# Mutating a minibinder against adenylate kinase

Target, adenylate kinase: MLNIVIFGAPGSGKGTQSERIVEKYGINHISTGDVLRAEIKNGTELGKTAKGYIDQGQLIPDELMVDILASVFDSFKDSKGVIFDGFPRTIPQAEALKVMLKERGQDISVMLDLDVPEEELMTRLIKRGKESGRADDNEETIKKRLVVYNTQTSPLKEYYKGEGKYQHINGLGTMEGIFEDICKAVDTL

Starting binder: SDKELIKKYSKRYKIQFESGITIDELVKYYEKFKEKYEKEGLSDEEIFDKFNIEMYIEYLEYQ

The two are predicted to dock like this:
């Protein structure tokens, strides 16, 4: 089983690289947004509970998020593994993910840290914001979100380093070159 | 109005407001979001519900 946690700041190309990893290794993709949309759309009990938090402007508890991820994880038949995108974002979430996988006789194989310099991220996100019309389409908002991202992920990098699962990926360069580096890291497992 | 609707449900957007998004910015984004989905035959209520879910997901991705 190949179970990957992929980290990348907004604009890092994490989504594109995740798609390539899925295609090459035949694993499934779990993103936090996609699982929430699916659970709520399907009207599952977990989805209804999560919707209640959203409707009240409250953060969904870590345990509920892991239960939602587990539900989607279990829905994949004959899976070769999963790439987790956008989760975990806290140490309690990382511990809960470990427990969920361990209950299924599995573990995280590697955490891929897709590292892109802030200047390059700013360029990409400003361009994306102009095209999408998102609420986060200005430099000041983007800069704040990058600071929050880095602050939140620093403890998680140490967590996975402590387990011997951390792999730094230089996110500067061509998408093909970056993907080649990802494959080298994954193929050494 | 769209502004009155957002104000009525302002509790839902506590996270967005705390991150620095103004009510006027949120209304502009909702109106653009609504234009995208009106072509699909969704009711105003369905579009607003979809918007609330997407605003939460955006918060998780770009907090």
């Amino acid at each position: 089983m190949l179970n990957i946690v992929i980290f990348g700041a907004p604009g890092s190309g994490k989504g594109t690289q995740s798609e390539r990893i899925v295609e090459k290794y035949g694993i499934n993709h779990i993103s936090t947004g996609d699982v929430l949309r699916a659970e709520i759309k399907n009207g599952t009990e977990l989805g209804k509970t999560a919707k209640g938090y959203i409707d009240q402007g409250q953060l969904i508890p870590d345990e509920l998020m892991v239960d939602i991820l587990a539900s989607v994880f279990d829905s994949f038949k004959d899976s070769k593994g999963v790439i987790f995108d956008g989760f975990p974002r806290t140490i309690p979430q990382a511990e809960a993910l470990k427990v969920m996988l361990k209950e299924r006789g599995q573990d995280i194989s590697v955490m891929l840290d897709l590292d892109v310099p802030e200047e390059e991220l700013m360029t990409r996100l400003i361009k994306r914001g102009k095209e999408s019309g998102r609420a986060d389409d200005n430099e000041e908002t983007i800069k704040k979100r990058l600071v929050v991202y880095n602050t939140q992920t620093s403890p998680l990098k140490e967590y996975y380093k402590g387990e011997g699962k951390y792999q730094h990926i230089n996110g500067l360069g061509t998408m093909e070159g970056i993907f080649e580096d990802i494959c080298k890291a994954v193929d050494t497992l | 109005s769209d502004k009155e609707l957002i104000k009525k449900y302002s509790k839902r957007y506590k996270i967005q407001f705390e991150s620095g998004i103004t009510i006027d910015e949120l209304v502009k984004y909702y109106e653009k979001f609504k234009e995208k989905y009106e072509k699909e035959g969704l009711s105003d209520e369905e579009i607003f519900d979809k918007f609330n879910i997407e605003m939460y997901i955006e918060y998780l991705e770009y907090q």

All structures and effects here are computed predictions, with no experimental confirmation.

## p.Tyr56Leu

Problem: Binder Tyr56, in helix 3, packs against target Leu36, Ile54, Leu59 and Ile60 and hydrogen-bonds to the Ile60 backbone. How does p.Tyr56Leu affect affinity?

Solution: Predicted affinity decreases. Leucine reaches only target Ile54 and Ile60 and loses the hydrogen bond, so it is probably too small for this hydrophobic patch.

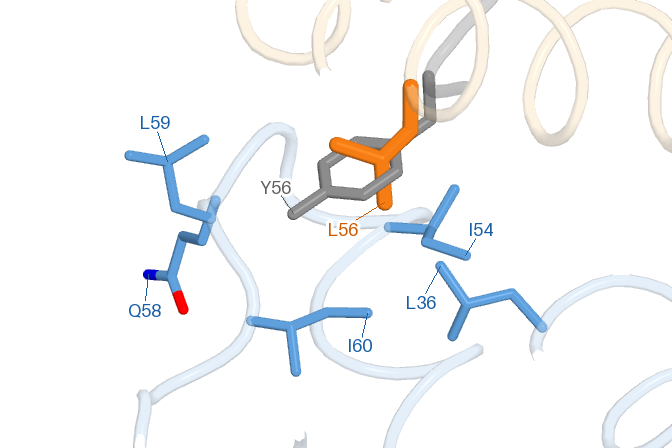
Position 56 with tyrosine in gray and leucine in orange, beside target Leu36, Ile54, Leu59 and Ile60 in blue. Each close-up shows one of several predicted models, with close polar atoms joined by dashes; the description keeps to bonds found in a majority of the models.

## p.Tyr29His/p.Tyr56Pro/p.Glu58Lys

Problem: Binder Tyr29, in helix 2, grazes target Arg134, Tyr56 fills the hydrophobic patch, and Glu58, in helix 3, forms a salt bridge with Arg134. With p.Tyr29His/p.Tyr56Pro/p.Glu58Lys, should we expect improvement?

Solution: No, expect a large decline. The mutant cannot be placed reliably on the target. Proline may disrupt helix 3 and lysine may repel target Arg134, but their effects cannot be separated.

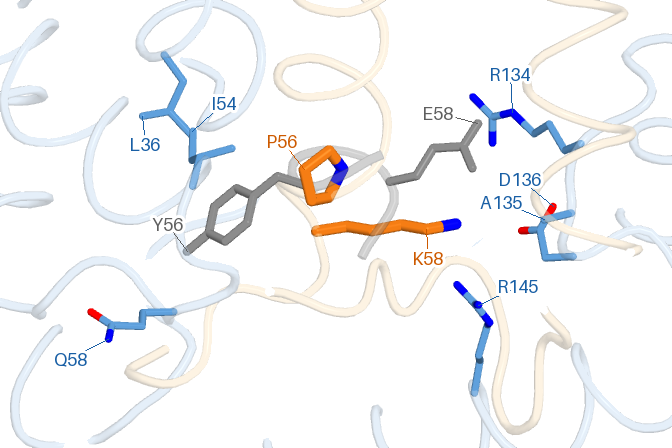
p.Tyr56Pro and p.Glu58Lys laid onto the earlier pose, with target Leu36, Ile54 and Arg134.

## p.Tyr29Lys

Problem: Binder Tyr29 has only its faint contact with target Arg134. Is the effect of p.Tyr29Lys on affinity positive, negative or null?

Solution: Positive, as predicted, and this mutant becomes the working design. Lys29 brushes target Asp136, whose charge may suit it, though so light a contact explains little. Binder Ile15 also gains packing on target Gln58, and binder Asp49 no longer crowds the like-charged target Asp55.

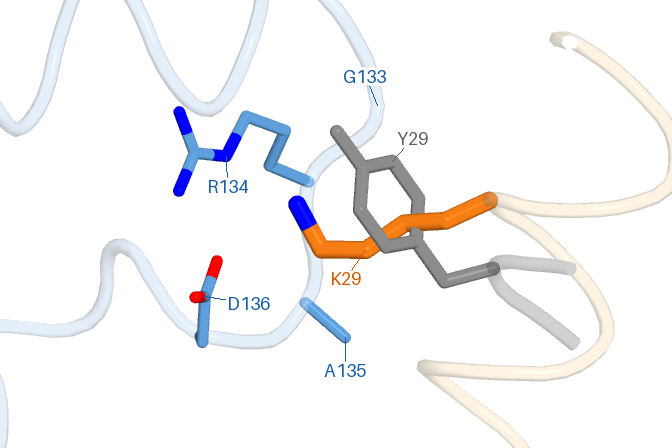
p.Tyr29Lys beside target Arg134, Ala135 and Asp136.

## p.Tyr62Asn

Problem: In the working design, Tyr62 in the terminal loop only skims target Pro10 and Arg145. What does p.Tyr62Asn do to affinity?

Solution: No discernible effect is predicted, and tyrosine stays. Asparagine makes no lasting contact, but the ring apparently contributes little in this pose.

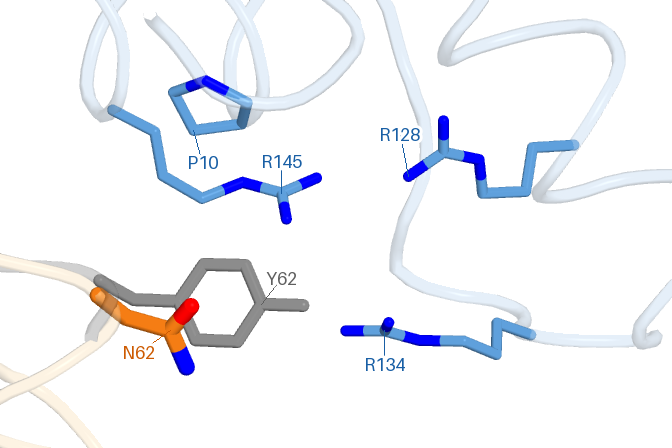
p.Tyr62Asn near target Pro10 and Arg145.

## p.Glu40Leu

Problem: Binder Glu40 sits in a loop with no persistent target contact. If we introduce p.Glu40Leu, should the binder improve?

Solution: No, expect no meaningful change. Leucine also finds no partner, probably because it lies too far from the target. Glutamate stays.

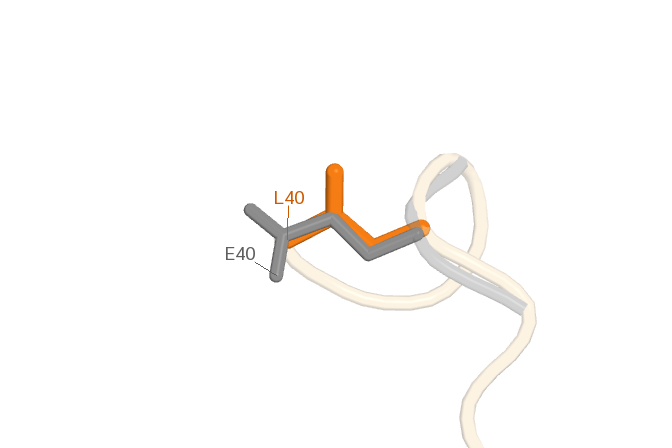
p.Glu40Leu, with the old binder laid onto the new pose and no target residue close enough to draw.

## p.Lys11Tyr/p.Tyr30Phe/p.Asn52Val

Problem: Binder Lys11 (helix 1) grazes target Gln56 and Gly57, Tyr30 (helix 2) has no stable target contact, and Asn52 (helix 3) brushes target Ile54. Is p.Lys11Tyr/p.Tyr30Phe/p.Asn52Val positive, negative or null for affinity?

Solution: The prediction is positive, and all three join the working design. Val52 packs against target Ile54, and binder Ile53 against target Lys51. Tyr11 lightly touches target Asp55, Gln56 and Gly57, while Phe30 makes no steady contact. Added hydrophobic packing is a plausible reason, but no single mutation can be credited.

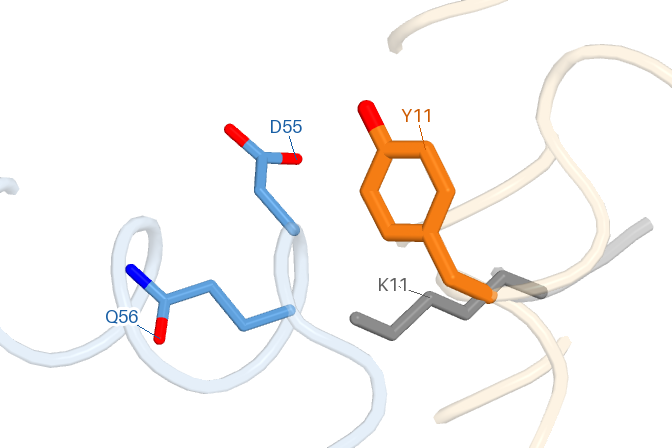
p.Lys11Tyr beside target Asp55 and Gln56.

## p.Ile15Val

Problem: Binder Ile15, in helix 1, rests on target Gly57, Gln58 and Leu59. How does affinity respond to p.Ile15Val?

Solution: Predicted affinity is about the same, so isoleucine stays. The shorter valine keeps only target Leu59, suggesting that the other two contacts matter little.

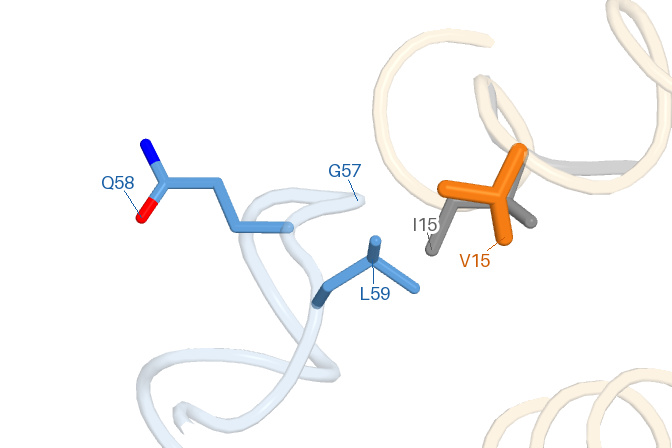
p.Ile15Val against target Gly57, Gln58 and Leu59.

## p.Lys14Arg/p.Ile53Val/p.Ile57Val

Problem: Binder Lys14, in helix 1, just reaches target Gly57. In helix 3, Ile53 packs on target Ile40 and Lys51, and Ile57 on target Gly33 and Arg37. Should p.Lys14Arg/p.Ile53Val/p.Ile57Val improve the binder?

Solution: No, expect no meaningful change, and none is kept. Arg14 hydrogen-bonds to the backbone of target Gln56 and Gly57, and both valines retain their partners. Each change may be neutral, or small gains and losses may cancel.

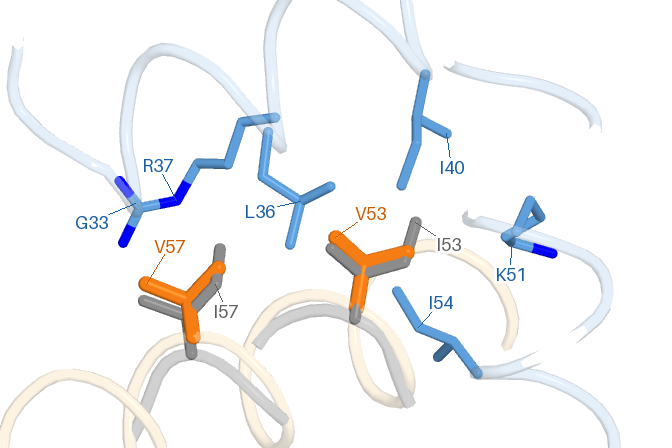
p.Ile53Val and p.Ile57Val with target Gly33, Arg37, Ile40 and Lys51.

## p.Tyr56Gln

Problem: Binder Tyr56 still covers target Leu36, Ile54, Leu59 and Ile60, with its hydrogen bond to the Ile60 backbone. Is p.Tyr56Gln positive, negative or null for affinity?

Solution: The predicted effect is negative. Glutamine hydrogen-bonds to the backbone of target Gln58 and Ile60 and keeps most of the packing but, like leucine, misses target Leu36. Hydrogen bonds apparently cannot replace the ring's bulk.

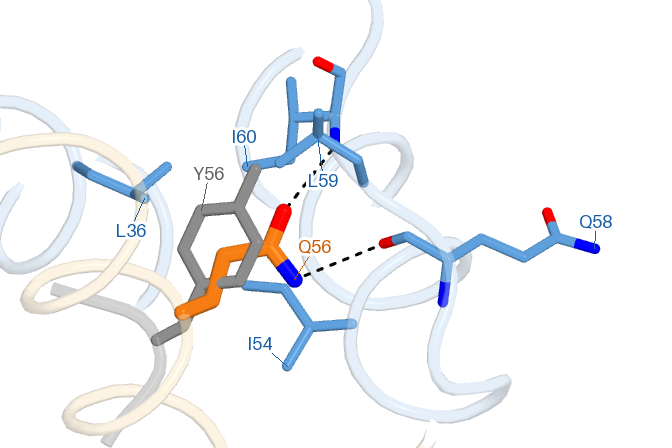
p.Tyr56Gln among target Leu36, Ile54, Gln58, Leu59 and Ile60.

## p.Arg12Tyr

Problem: Binder Arg12, in helix 1, packs against target Asp55. What is the effect of p.Arg12Tyr on affinity?

Solution: Predicted affinity falls sharply. Tyrosine lies on target Gln56 and Gly57 instead, and binder Ile15 loses target Gly57 and Gln58. Removing a flexible, positive side chain from beside an aspartate is a likely cause.

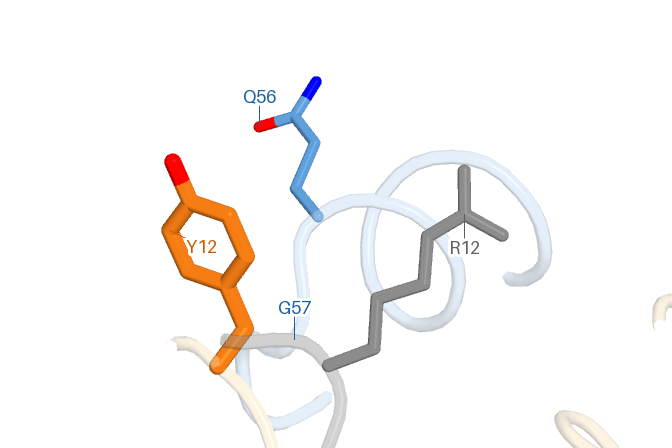
p.Arg12Tyr near target Gln56 and Gly57, with the old binder laid onto the new pose.

## p.Glu58Gln

Problem: Binder Glu58, in helix 3, has no steady target contact in the working design. If we introduce p.Glu58Gln, should we expect a better binder?

Solution: Yes, improvement is expected, and this becomes the working design. Gln58 packs against and hydrogen-bonds to target Arg134. Binder Glu25 gains packing on target Ala135 and Asp136, and binder Arg12 bonds to the target Asp55 backbone. A neutral amide may engage Arg134 without repelling nearby Asp136.

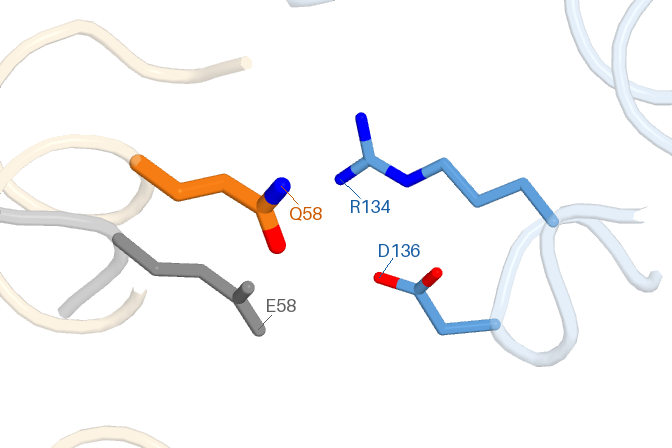
p.Glu58Gln beside target Arg134 and Asp136.

## p.Lys29Pro

Problem: Binder Lys29, in helix 2, now packs on target Asp136 and forms a salt bridge with it, despite the like charge of nearby target Arg134. Is p.Lys29Pro positive, negative or null for affinity?

Solution: Strongly negative, by prediction. Proline packs on target Ala135, the salt bridge disappears and the binder shifts, pulling its Arg12 off target Asp55. Lacking a backbone NH, proline probably also distorts the helix.

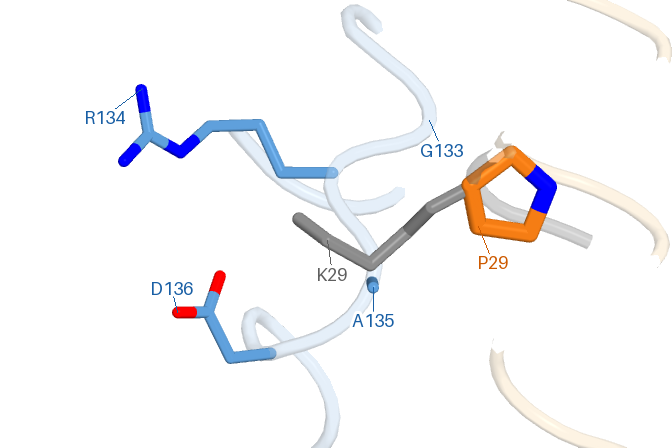
p.Lys29Pro beside target Arg134, Ala135 and Asp136.

## p.Arg12Tyr with p.Glu58Gln present

Problem: Binder Arg12 now both packs on target Asp55 and hydrogen-bonds to its backbone. How does p.Arg12Tyr affect affinity here?

Solution: Predicted affinity again drops steeply. Tyrosine only skims target Ile54, Asp55 and Gly57, and binder Glu25 loses its packing on target Ala135 and Asp136. Arginine seems to help seat the whole binder.

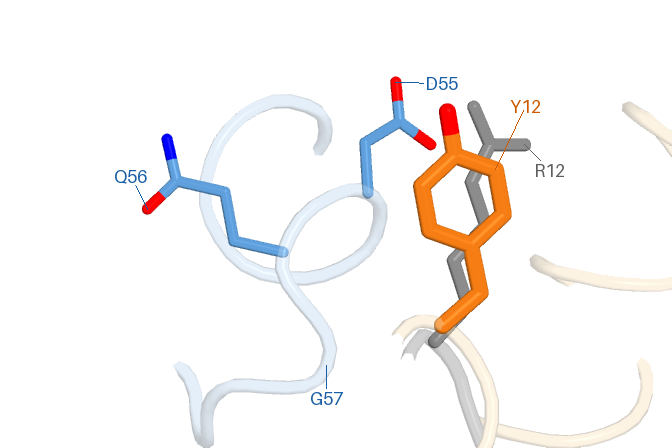
p.Arg12Tyr near target Asp55, Gln56 and Gly57.

## p.Glu25Ala/p.Asp49Arg/p.Leu60Met

Problem: Binder Glu25, in helix 2, packs on target Ala135, Asp136 and Thr141 and hydrogen-bonds to Asn138 and Thr141. In helix 3, Asp49 forms a salt bridge with target Lys51 near the like-charged Asp55, and the Leu60 backbone bonds to target Arg89. Should p.Glu25Ala/p.Asp49Arg/p.Leu60Met bring improvement?

Solution: No, expect a decline. Ala25 keeps only target Ala135, Arg49 finds no stable partner, and Met60 retains the backbone bond while adding packing on target Arg89. The lost polar contacts probably outweigh that gain, though no mutation is isolated.

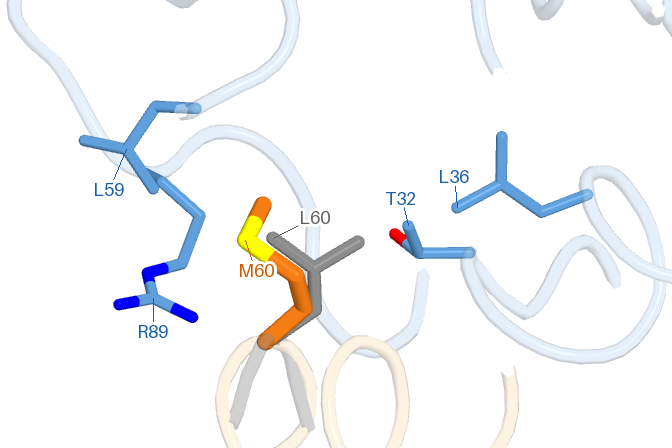
p.Leu60Met near target Thr32, Leu36, Leu59 and Arg89.

## p.Lys29Arg

Problem: Binder Lys29 pairs with target Asp136, close to target Arg134. Is p.Lys29Arg positive, negative or null for affinity?

Solution: The computed effect is negative. Arginine keeps the salt bridge and packing, but binder Tyr11 leaves target Gln56, and binder Arg12 and Glu25 lose hydrogen bonds to target Asp55 and Asn138, respectively. Charge alone seems insufficient, and the bulkier group may disturb the fit.

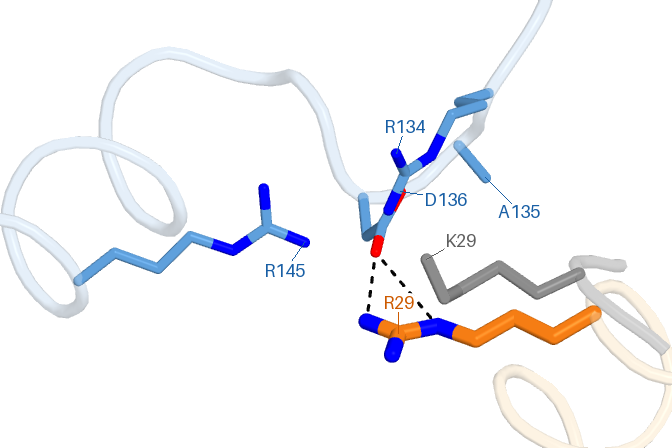
p.Lys29Arg beside target Arg134, Ala135 and Asp136.

## What the target wants

The best design carries p.Lys11Tyr/p.Tyr29Lys/p.Tyr30Phe/p.Asn52Val/p.Glu58Gln and is predicted to be far better than the start, with a confidently modelled interface.

Final binder: SDKELIKKYSYRYKIQFESGITIDELVKKFEKFKEKYEKEGLSDEEIFDKFVIEMYIQYLEYQ

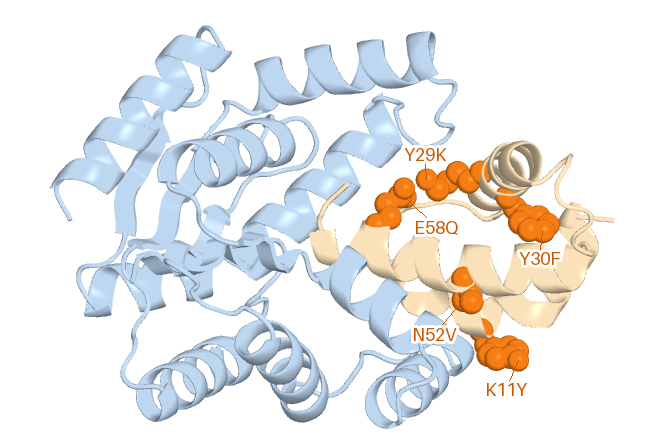
The final complex, with the target pale blue, the binder pale orange and the mutated side chains as orange spheres.

The predictions favor a large aromatic residue at binder position 56, where tyrosine spans target Leu36, Ile54, Leu59 and Ile60. Aliphatic residues at binder positions 15, 52, 53 and 57 pack around it, and valine appears tolerable at each.

Among the binder's polar residues, they favor Arg12 at target Asp55, Lys29 at target Asp136 and neutral Gln58 at target Arg134. Binder Glu25 and Asp49 look worth keeping, although they were changed only in combination. Binder Tyr59 and Tyr62 finally engage target Arg89 and Gln152, so the earlier tolerance at position 62 may no longer hold.

The predictions argue against smaller side chains at binder position 56, tyrosine at 12, arginine at 29 and proline in the contacting helices.